Fitting a nanobody to a bacterial nucleotidyltransferase domain

A helical tryptophan stood out in the site studied here, with a tyrosine one turn away and a cluster of aspartates on neighboring strands and a loop. The target was a polymerase beta nucleotidyltransferase domain-containing protein from Saganbacteria.

Target sequence: MRSAMIADEKTIKNSIEFIKDKISPEKIYLFGSYAKGNPTAASDLDFLIIKTTTLPKHKRAWPLYSLDKSKKIGFPIGIDFIVYTPEEFNIQINEPNSLAGEVARTGKLLYERK

Starting nanobody (VHH): EVQLVESGGGLVQPGGSLRLSCAASGSTSGIRAKAWYRQAPGKGRELVAGITRYGSTPYADSVKGRFTISRDNAKNTLYLQMNSLRPEDTAVYYCAFGLRATFRIGAMDYWGQGTLVTVSS

The predicted pose of the binder on its target:
């Protein structure tokens, strides 16, 4: 029985469109329990977003944490937005226990700019 | 179970600074979001600043550039540095922790009792 609090594919698609609209990324990966296929009602959606930027890491996701994101996505859930540059992702992808390494092993590429 | 206790509130003149602390007791290993909210008299409680598990720090537009949220995981403490304070910053400030990566007020799981900040000449 699917919980009403587990995000469906429409919520994931709306999240992708929201991210594209706000920060125009190069790539969006889904990772964590949703990418592995075993989410619970307590699970957040986890996105690793690849964006060329000069902003420091802590500022990159500010536009994504707006108060109205739940209305646009249509599902009141927890969503982690993590933004790396391409260089940061490539440097870390082979490091043990790195986030980039986890995304490379078990993540899903949901969007890539042509 | 997590208990949160805020401190550092008080009376300050416009242009002044205060640093709020939120001491957490109990296990915080499942916490995904930590935040400061405030509630001015006669108004609803609103997000001031948040910090996610992965270090993103969103701010309300009214406080950007003046307030800084930070944390010390070793001390299990959340901070709010408030600079260039204005009378409209007068409010009770609340610390909140959530098990989900969201700053929606209804989704926060643990709340402190609040600390009063009064900005007045």
């Amino acid at each position: 029985m699917r919980s009403a609090m587990i995000a469906d594919e429409k919520t994931i698609k709306n999240s992708i469109e929201f991210i594209k609209d706000k920060i125009s990324p190069e790539k969006i990966y889904l990772f964590g329990s949703y990418a592995k296929g075993n989410p619970t009602a307590a699970s957040d959606l986890d996105f690793l977003i690849i964006k060329t930027t000069t902003l420091p890491k802590h500022k990159r996701a500010w536009p994504l944490y707006s108060l109205d994101k739940s209305k646009k996505i249509g599902f009141p859930i927890g969503i982690d937005f993590i933004v790396y540059t391409p260089e940061e992702f490539n440097i870390q992808i082979n490091e043990p226990n790195s986030l980039a390494g986890e995304v490379a092993r078990t993540g899903k590429l949901l969007y890539e700019r042509k | 179970e997590v208990q949160l206790v805020e401190s550092g509130g008080g009376l300050v003149q416009p242009g002044g600074s205060l640093r709020l602390s939120c001491a957490a007791s109990g296990s915080t290993s499942g916490i995904r979001a930590k935040a400061w909210y405030r509630q001015a008299p006669g108004k609803g409680r609103e997000l001031v600043a948040g910090i996610t598990r992965y270090g993103s720090t969103p701010y309300a537009d009214s406080v950007k550039g003046r307030f800084t949220i930070s944390r010390d995981n070793a001390k299990n403490t959340l901070y709010l540095q408030m600079n260039s304070l204005r009378p409209e910053d007068t409010a009770v400030y609340y610390c909140a922790f959530g098990l989900r990566a969201t700053f929606r007020i209804g989704a926060m799981d643990y709340w402190g009792q609040g600390t009063l900040v009064t900005v007045s000449s």

All structures and binding effects below were computed, and none was measured. Numbering runs sequentially along each chain and follows no antibody scheme. Mutations were always in the nanobody, and each mutant was built on and compared with the running best, initially the starting design.

The first mutant, F103→P, replaced a CDR3 phenylalanine that rested against target Y65. Predicted binding was far weaker, and no reliable pose emerged. Proline removes the aromatic ring and restricts the backbone, and either effect could have been responsible.

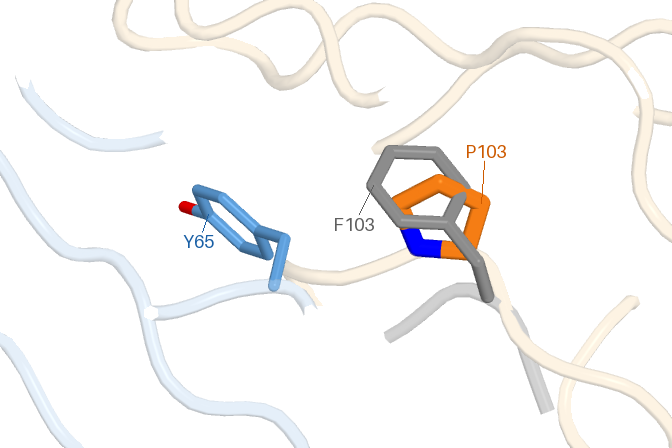
F103→P overlaid on the earlier pose near target Y65, with the old side chain gray, the new one orange and target residues blue. Only one of the repeated predictions is pictured each time, with dashes for its possible hydrogen bonds; some don't hold up in repeat predictions, and the text doesn't count them.

In T57→E/R100→N, the CDR2 threonine had shared a backbone hydrogen bond with target H58, and the CDR3 arginine had leaned on target I77. The pair gave a predicted gain and became the running best. E57 kept the backbone bond and added packing against H58. N100 still touched I77 and hydrogen-bonded to target R2, D44 and the A42 backbone, while nanobody R104 gained a bond to the backbone of target P76. A short amide that both donates and accepts hydrogen bonds plausibly suited this polar patch, although neither mutation was tested alone.

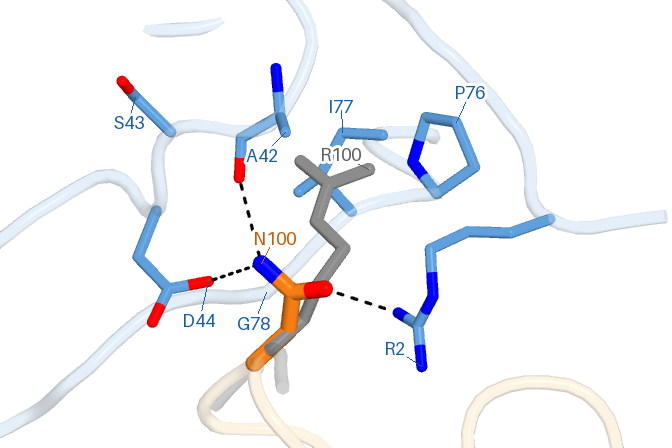
R100→N among target R2, A42, D44 and I77.

L99→F/N100→H/T102→V changed that asparagine along with a leucine that grazed target R2 and D44 and a threonine lying against target G78. The calculation strongly disfavored it and found no dependable pose. The larger rings may have crowded CDR3, but no single cause could be identified.

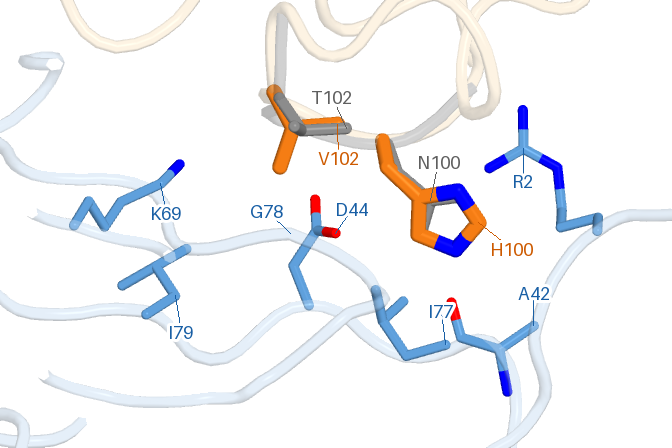
N100→H/T102→V overlaid on the earlier pose near target D44, I77 and G78.

P58→G removed a CDR2 proline that sat against target Y65. Predicted affinity was much higher, and the glycine was carried forward. It only brushed target W62, and nanobody T102 lost its contact with target G78, so direct contacts did not explain the gain. Removing the rigid ring may have let neighboring residues settle around W62.

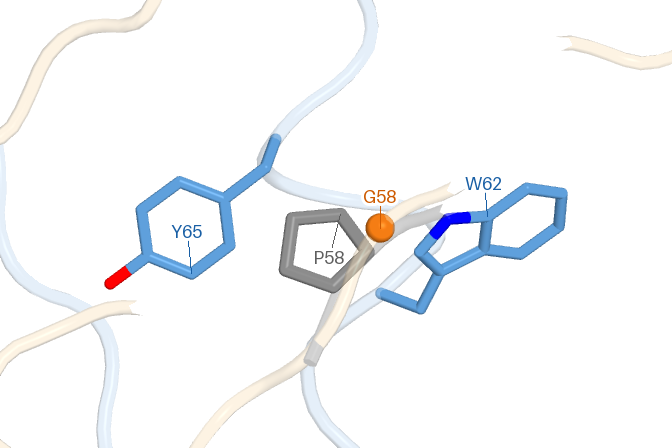
P58→G beside target W62 and Y65.

S56→T added a methyl group to a CDR2 serine in loose contact with target H58, A61, Y65 and F81. It was predicted to improve binding and was kept. The threonine nestled against target A61, W62 and Y65, suggesting that the methyl filled a small gap along the helix.

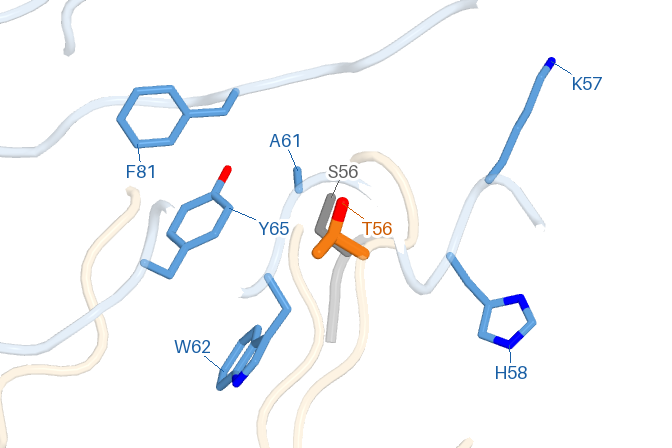
S56→T beside target A61, W62 and Y65.

Next came R32→K/G50→L/D109→E. The CDR1 arginine had formed salt bridges with target D44, D46 and D80, the glycine had skimmed target W62, and the aspartate had paired with target R2. The result was a large predicted loss. K32 bridged only to D44, L50 scarcely reached target Y65, and E109 had no stable partner. Target W62 lost nanobody L47, T56 and F103 and met Y59 and K64 instead. Lysine probably could not span the acidic cluster as arginine's broad guanidinium group did, though the leucine may also have disturbed the packing.

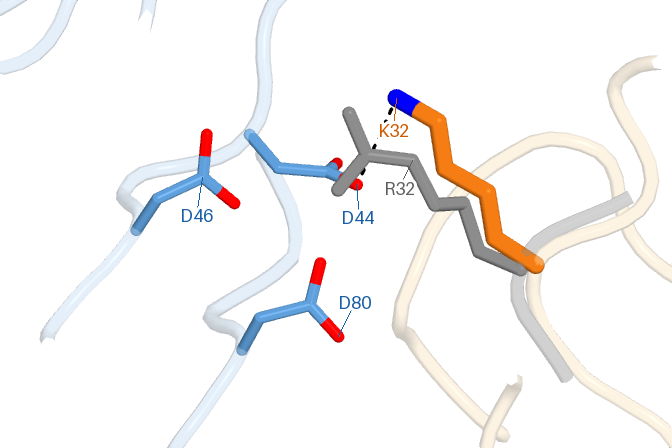
R32→K facing target D44, D46 and D80.

G55→Y/G58→A/F103→L enlarged glycines that lightly touched target H58 and W62, respectively, and replaced the ring now lying against target W62 and Y65. Predicted affinity was much lower. The nanobody adopted a different pose, with Y55 against target K57 and I82 and bonded to the target V83 backbone, and with A58 and L103 against target H58. These contacts apparently did not compensate for the arrangement they replaced.

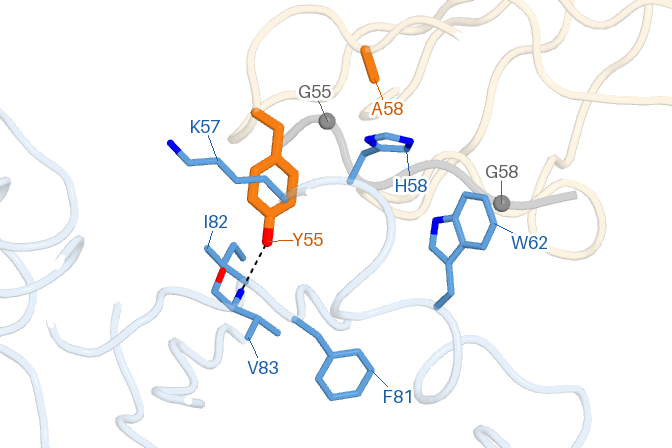
G55→Y/G58→A near target K57, H58, I82 and V83.

F103→W offered a larger ring to the same target pair, W62 and Y65. It was predicted to impair binding severely. The tryptophan retained only Y65, and nanobody L47 also lost W62. Aromatic character alone was evidently insufficient, and the space seemed to fit phenylalanine's size and shape.

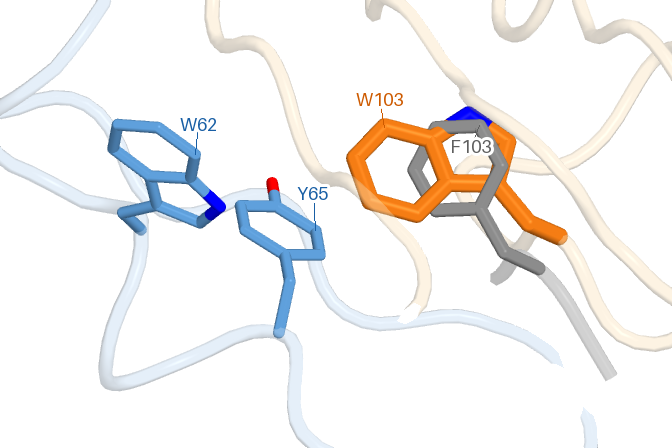
F103→W beside target W62 and Y65.

N100→R/D109→V replaced the asparagine bonded to target A42 and D44 and the aspartate paired with target R2. Predicted binding was weaker. R100 made a salt bridge with D44 and hydrogen bonds to the target backbone from A41 to S43, but the R2 bridge disappeared, as did the bond from nanobody R104 to target P76. Those losses may have outweighed the new interactions.

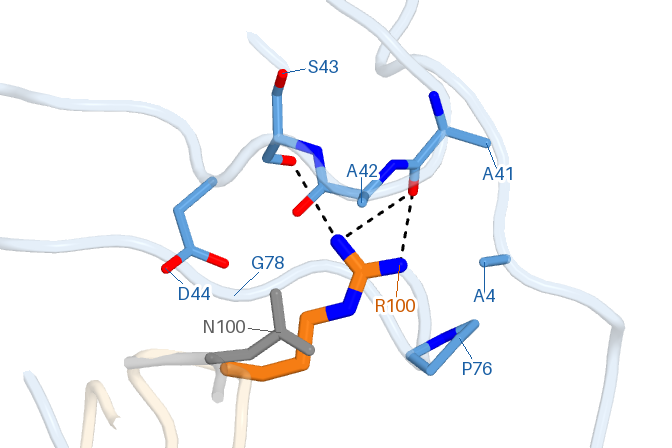
N100→R near target A41, A42, S43 and D44.

In G50→A/Y54→F/L99→I, the glycine had grazed target W62, the tyrosine had rested on target D80 and I82, and the leucine had skimmed target D44. The calculation favored this mutant, which became the running best. A50 now pressed against W62, and F54 added target F31 and L99 to the tyrosine's partners. I99 remained marginal, while nanobody R53 gained salt bridges to target D46 and D80. Losing the hydroxyl may have seated the ring better among hydrophobic residues, but the credit could not be divided among the mutations.

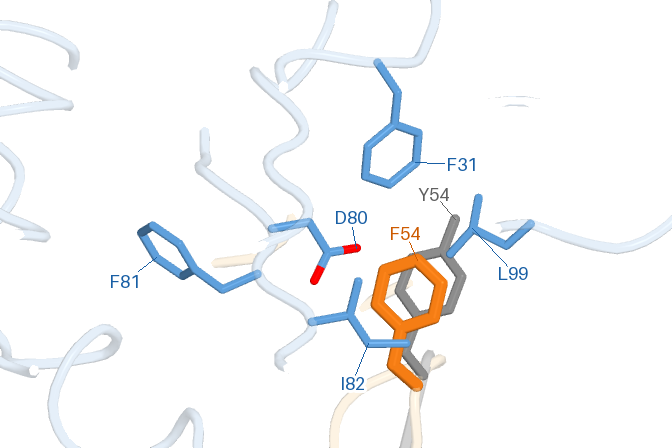
Y54→F among target F31, D80, I82 and L99.

R32→K/E57→T changed the arginine spanning the target aspartates and the glutamate lying against target H58. Predicted binding was far weaker. The pose shifted, neither new residue held a steady contact, and nanobody F54 lost target L99. Because threonine had supported the H58 backbone bond in the starting design, lysine seemed the likelier cause.

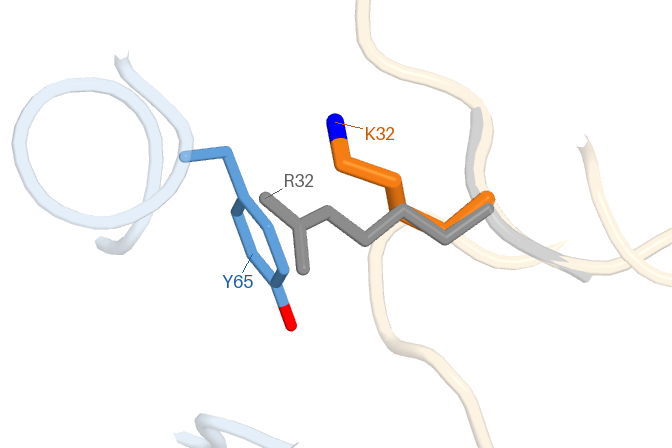
R32→K near target Y65, with the earlier nanobody overlaid on the new pose.

Y59→F/R104→F replaced a tyrosine at the fringe of target W62 and the arginine bonded to the backbone of target P76. A predicted loss followed. F59 stayed peripheral, F104 only brushed target L67, and nanobody A101 lost a backbone hydrogen bond to target K69. A phenylalanine side chain cannot donate a hydrogen bond to P76, which probably contributed.

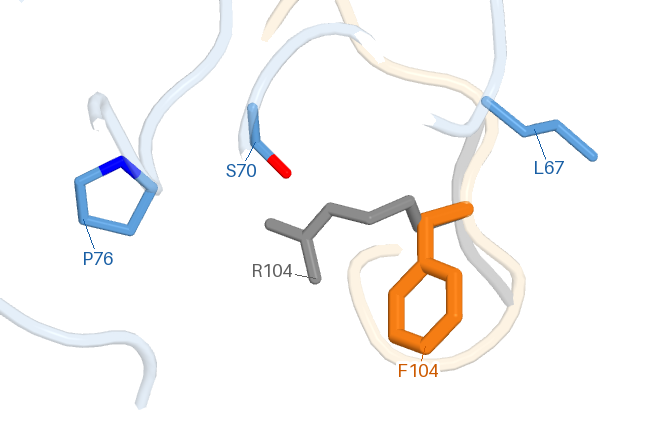
R104→F near target L67, S70 and P76.

R53→G removed the CDR2 side chain that bridged to target D46 and D80. The calculation strongly disfavored it. Glycine made no lasting contact, nanobody F54 lost target F31, and R104 lost its bond to target P76. The arginine therefore appeared both to complement the acidic cluster and to help position the surrounding interface.

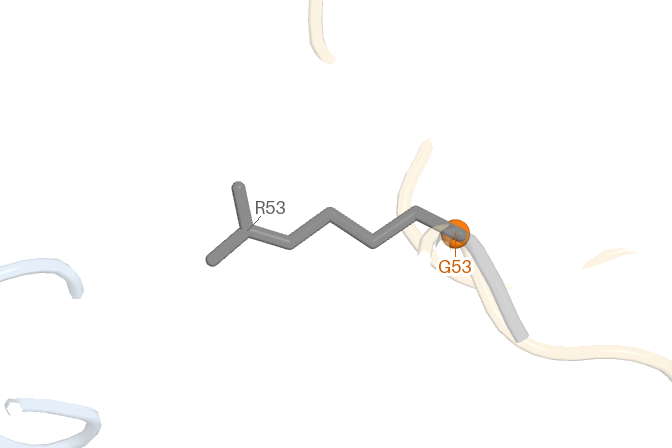
R53→G with the earlier nanobody overlaid on the new pose and no target residue near enough to draw.

T52→L/G58→L/D109→N altered a threonine against target Y65, a glycine near target W62 and an aspartate by then only grazing target R2. Predicted affinity was much lower. Both leucines contacted Y65, and N109 had no steady partner. Nanobody L47 and A50 lost W62, and R32 lost its bridge to target D80. The added bulk may have propped the surfaces apart.

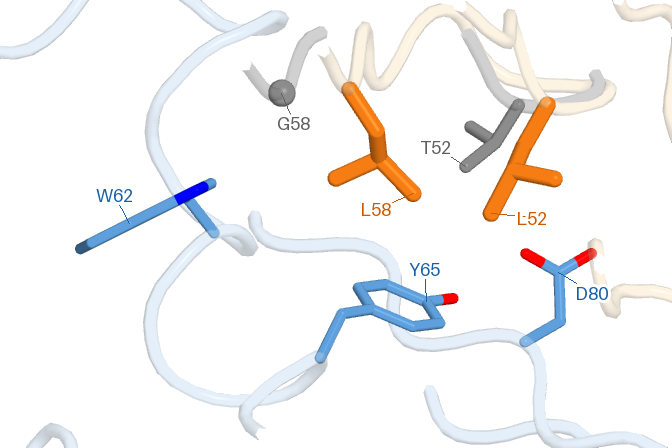
T52→L/G58→L near target W62, Y65 and D80.

G55→R/A101→V changed a glycine at the edge of target H58 and a closely held CDR3 alanine. That alanine had touched target D80 while its backbone hydrogen-bonded to target D44, K69 and the I79 backbone. The predicted loss was large, with no trustworthy pose. A branched valine might have prevented so close a backbone approach, although the arginine could also have interfered.

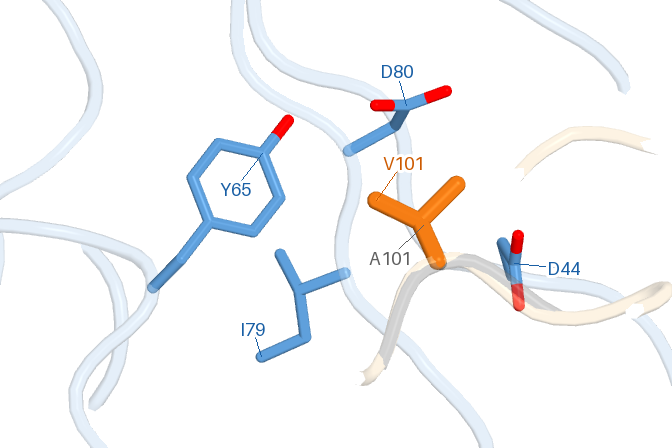
A101→V overlaid on the earlier pose near target D44, I79 and D80.

F54→Q/Y59→F/F103→L replaced the ring among target F31, D80, I82 and L99, the tyrosine bordering target W62, and the ring against target W62 and Y65. It was predicted to impair binding greatly, and the nanobody could not be placed with confidence. Giving up aromatic packing in both patches was a plausible reason, especially with a polar glutamine entering largely hydrophobic surroundings.

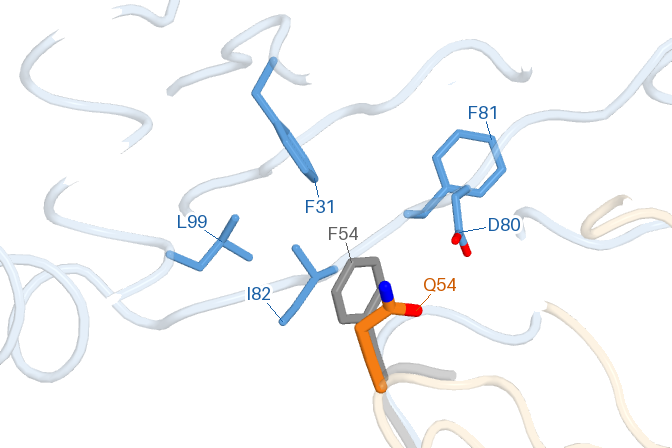
F54→Q overlaid on the earlier pose among target F31, D80, I82 and L99.

R32→F changed only the arginine that engaged target D44, D46 and D80. Predicted binding was far weaker, with no reliable pose. An uncharged ring cannot form salt bridges, and together with the lysine mutants this suggested that both the charge and the reach of arginine mattered.

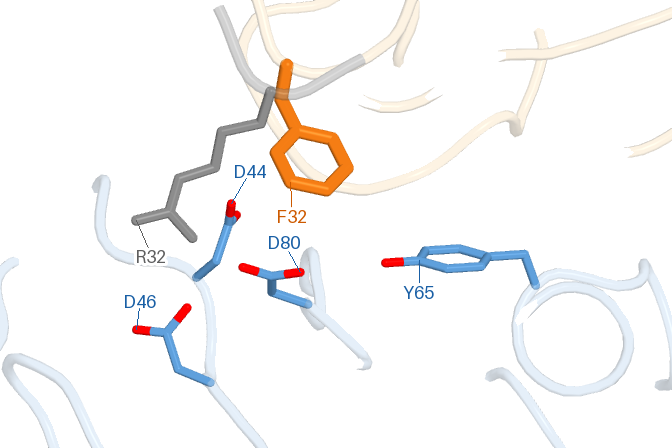
R32→F near target D44, D46 and D80.

G58→P restored the original proline in place of the glycine that brushed target W62. This brought a large predicted loss. Proline itself contacted target W62 and Y65, and nanobody K64 reached W62, but nanobody L47, A50 and F103 all lost that tryptophan. Glycine's value thus seemed to lie in leaving room for its neighbors, consistent with the mutants that carried alanine or leucine here.

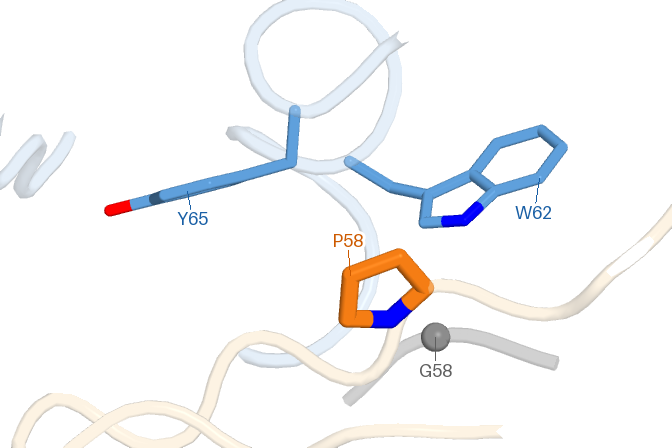
G58→P beside target W62 and Y65.

T56→G removed the side chain resting on target A61 and W62. Predicted affinity was much lower, and no convincing pose was found. With threonine also favored over serine, the likely explanation was that this position needed to fill space against the helix, though glycine may have loosened the loop as well.

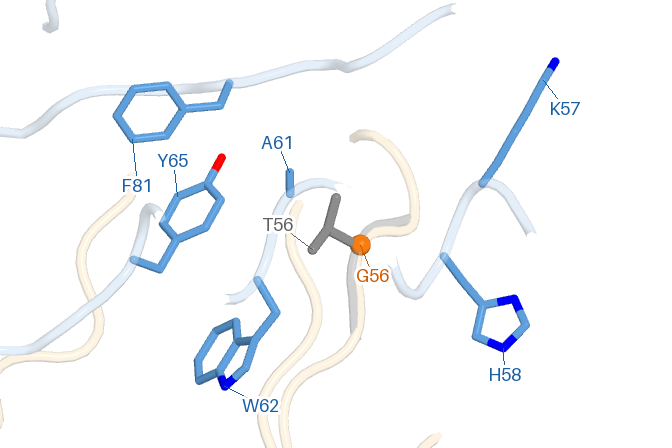
T56→G overlaid on the earlier pose near target A61, W62 and Y65.

The best design overall was the running best established by G50→A/Y54→F/L99→I, which also carried T57→E/R100→N, P58→G and S56→T. Its predicted binding was far stronger than that of the starting nanobody, and its interface was modelled with confidence.

Final sequence: EVQLVESGGGLVQPGGSLRLSCAASGSTSGIRAKAWYRQAPGKGRELVAAITRFGTEGYADSVKGRFTISRDNAKNTLYLQMNSLRPEDTAVYYCAFGINATFRIGAMDYWGQGTLVTVSS

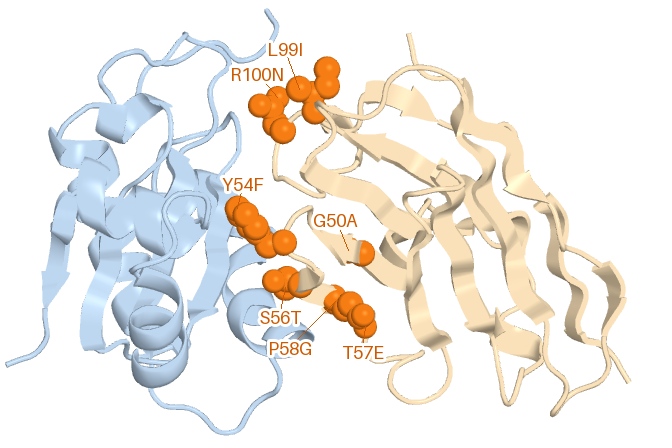
The whole final complex, with the target pale blue, the nanobody pale orange and the side chains that differ from the start as orange spheres.

At the target's acidic cluster of D44, D46 and D80, the predictions favored arginines at nanobody positions 32 and 53. Beside them, phenylalanine at 54 suited the hydrophobic patch of target F31, I82 and L99. Around target W62 and Y65, they favored a close fit built from nanobody L47, a small alanine at 50, threonines at 52 and 56 and phenylalanine at 103, with glycine at 58 apparently making room. Hydrogen bonds completed the interface, through the backbones of nanobody E57 and A101 and the side chains of N100 and R104.

Single mutations argued against removing the arginine at 32 or 53, placing proline at 58 or 103, enlarging 103 to tryptophan, or stripping the side chain from 56. Combined mutations suggested, less firmly, avoiding lysine at 32, a polar residue at 54, and extra bulk at 50, 52, 55, 58 or 101. Above all, the predictions favored side chains that left their neighbors' contacts with the target's tryptophan and aspartates intact.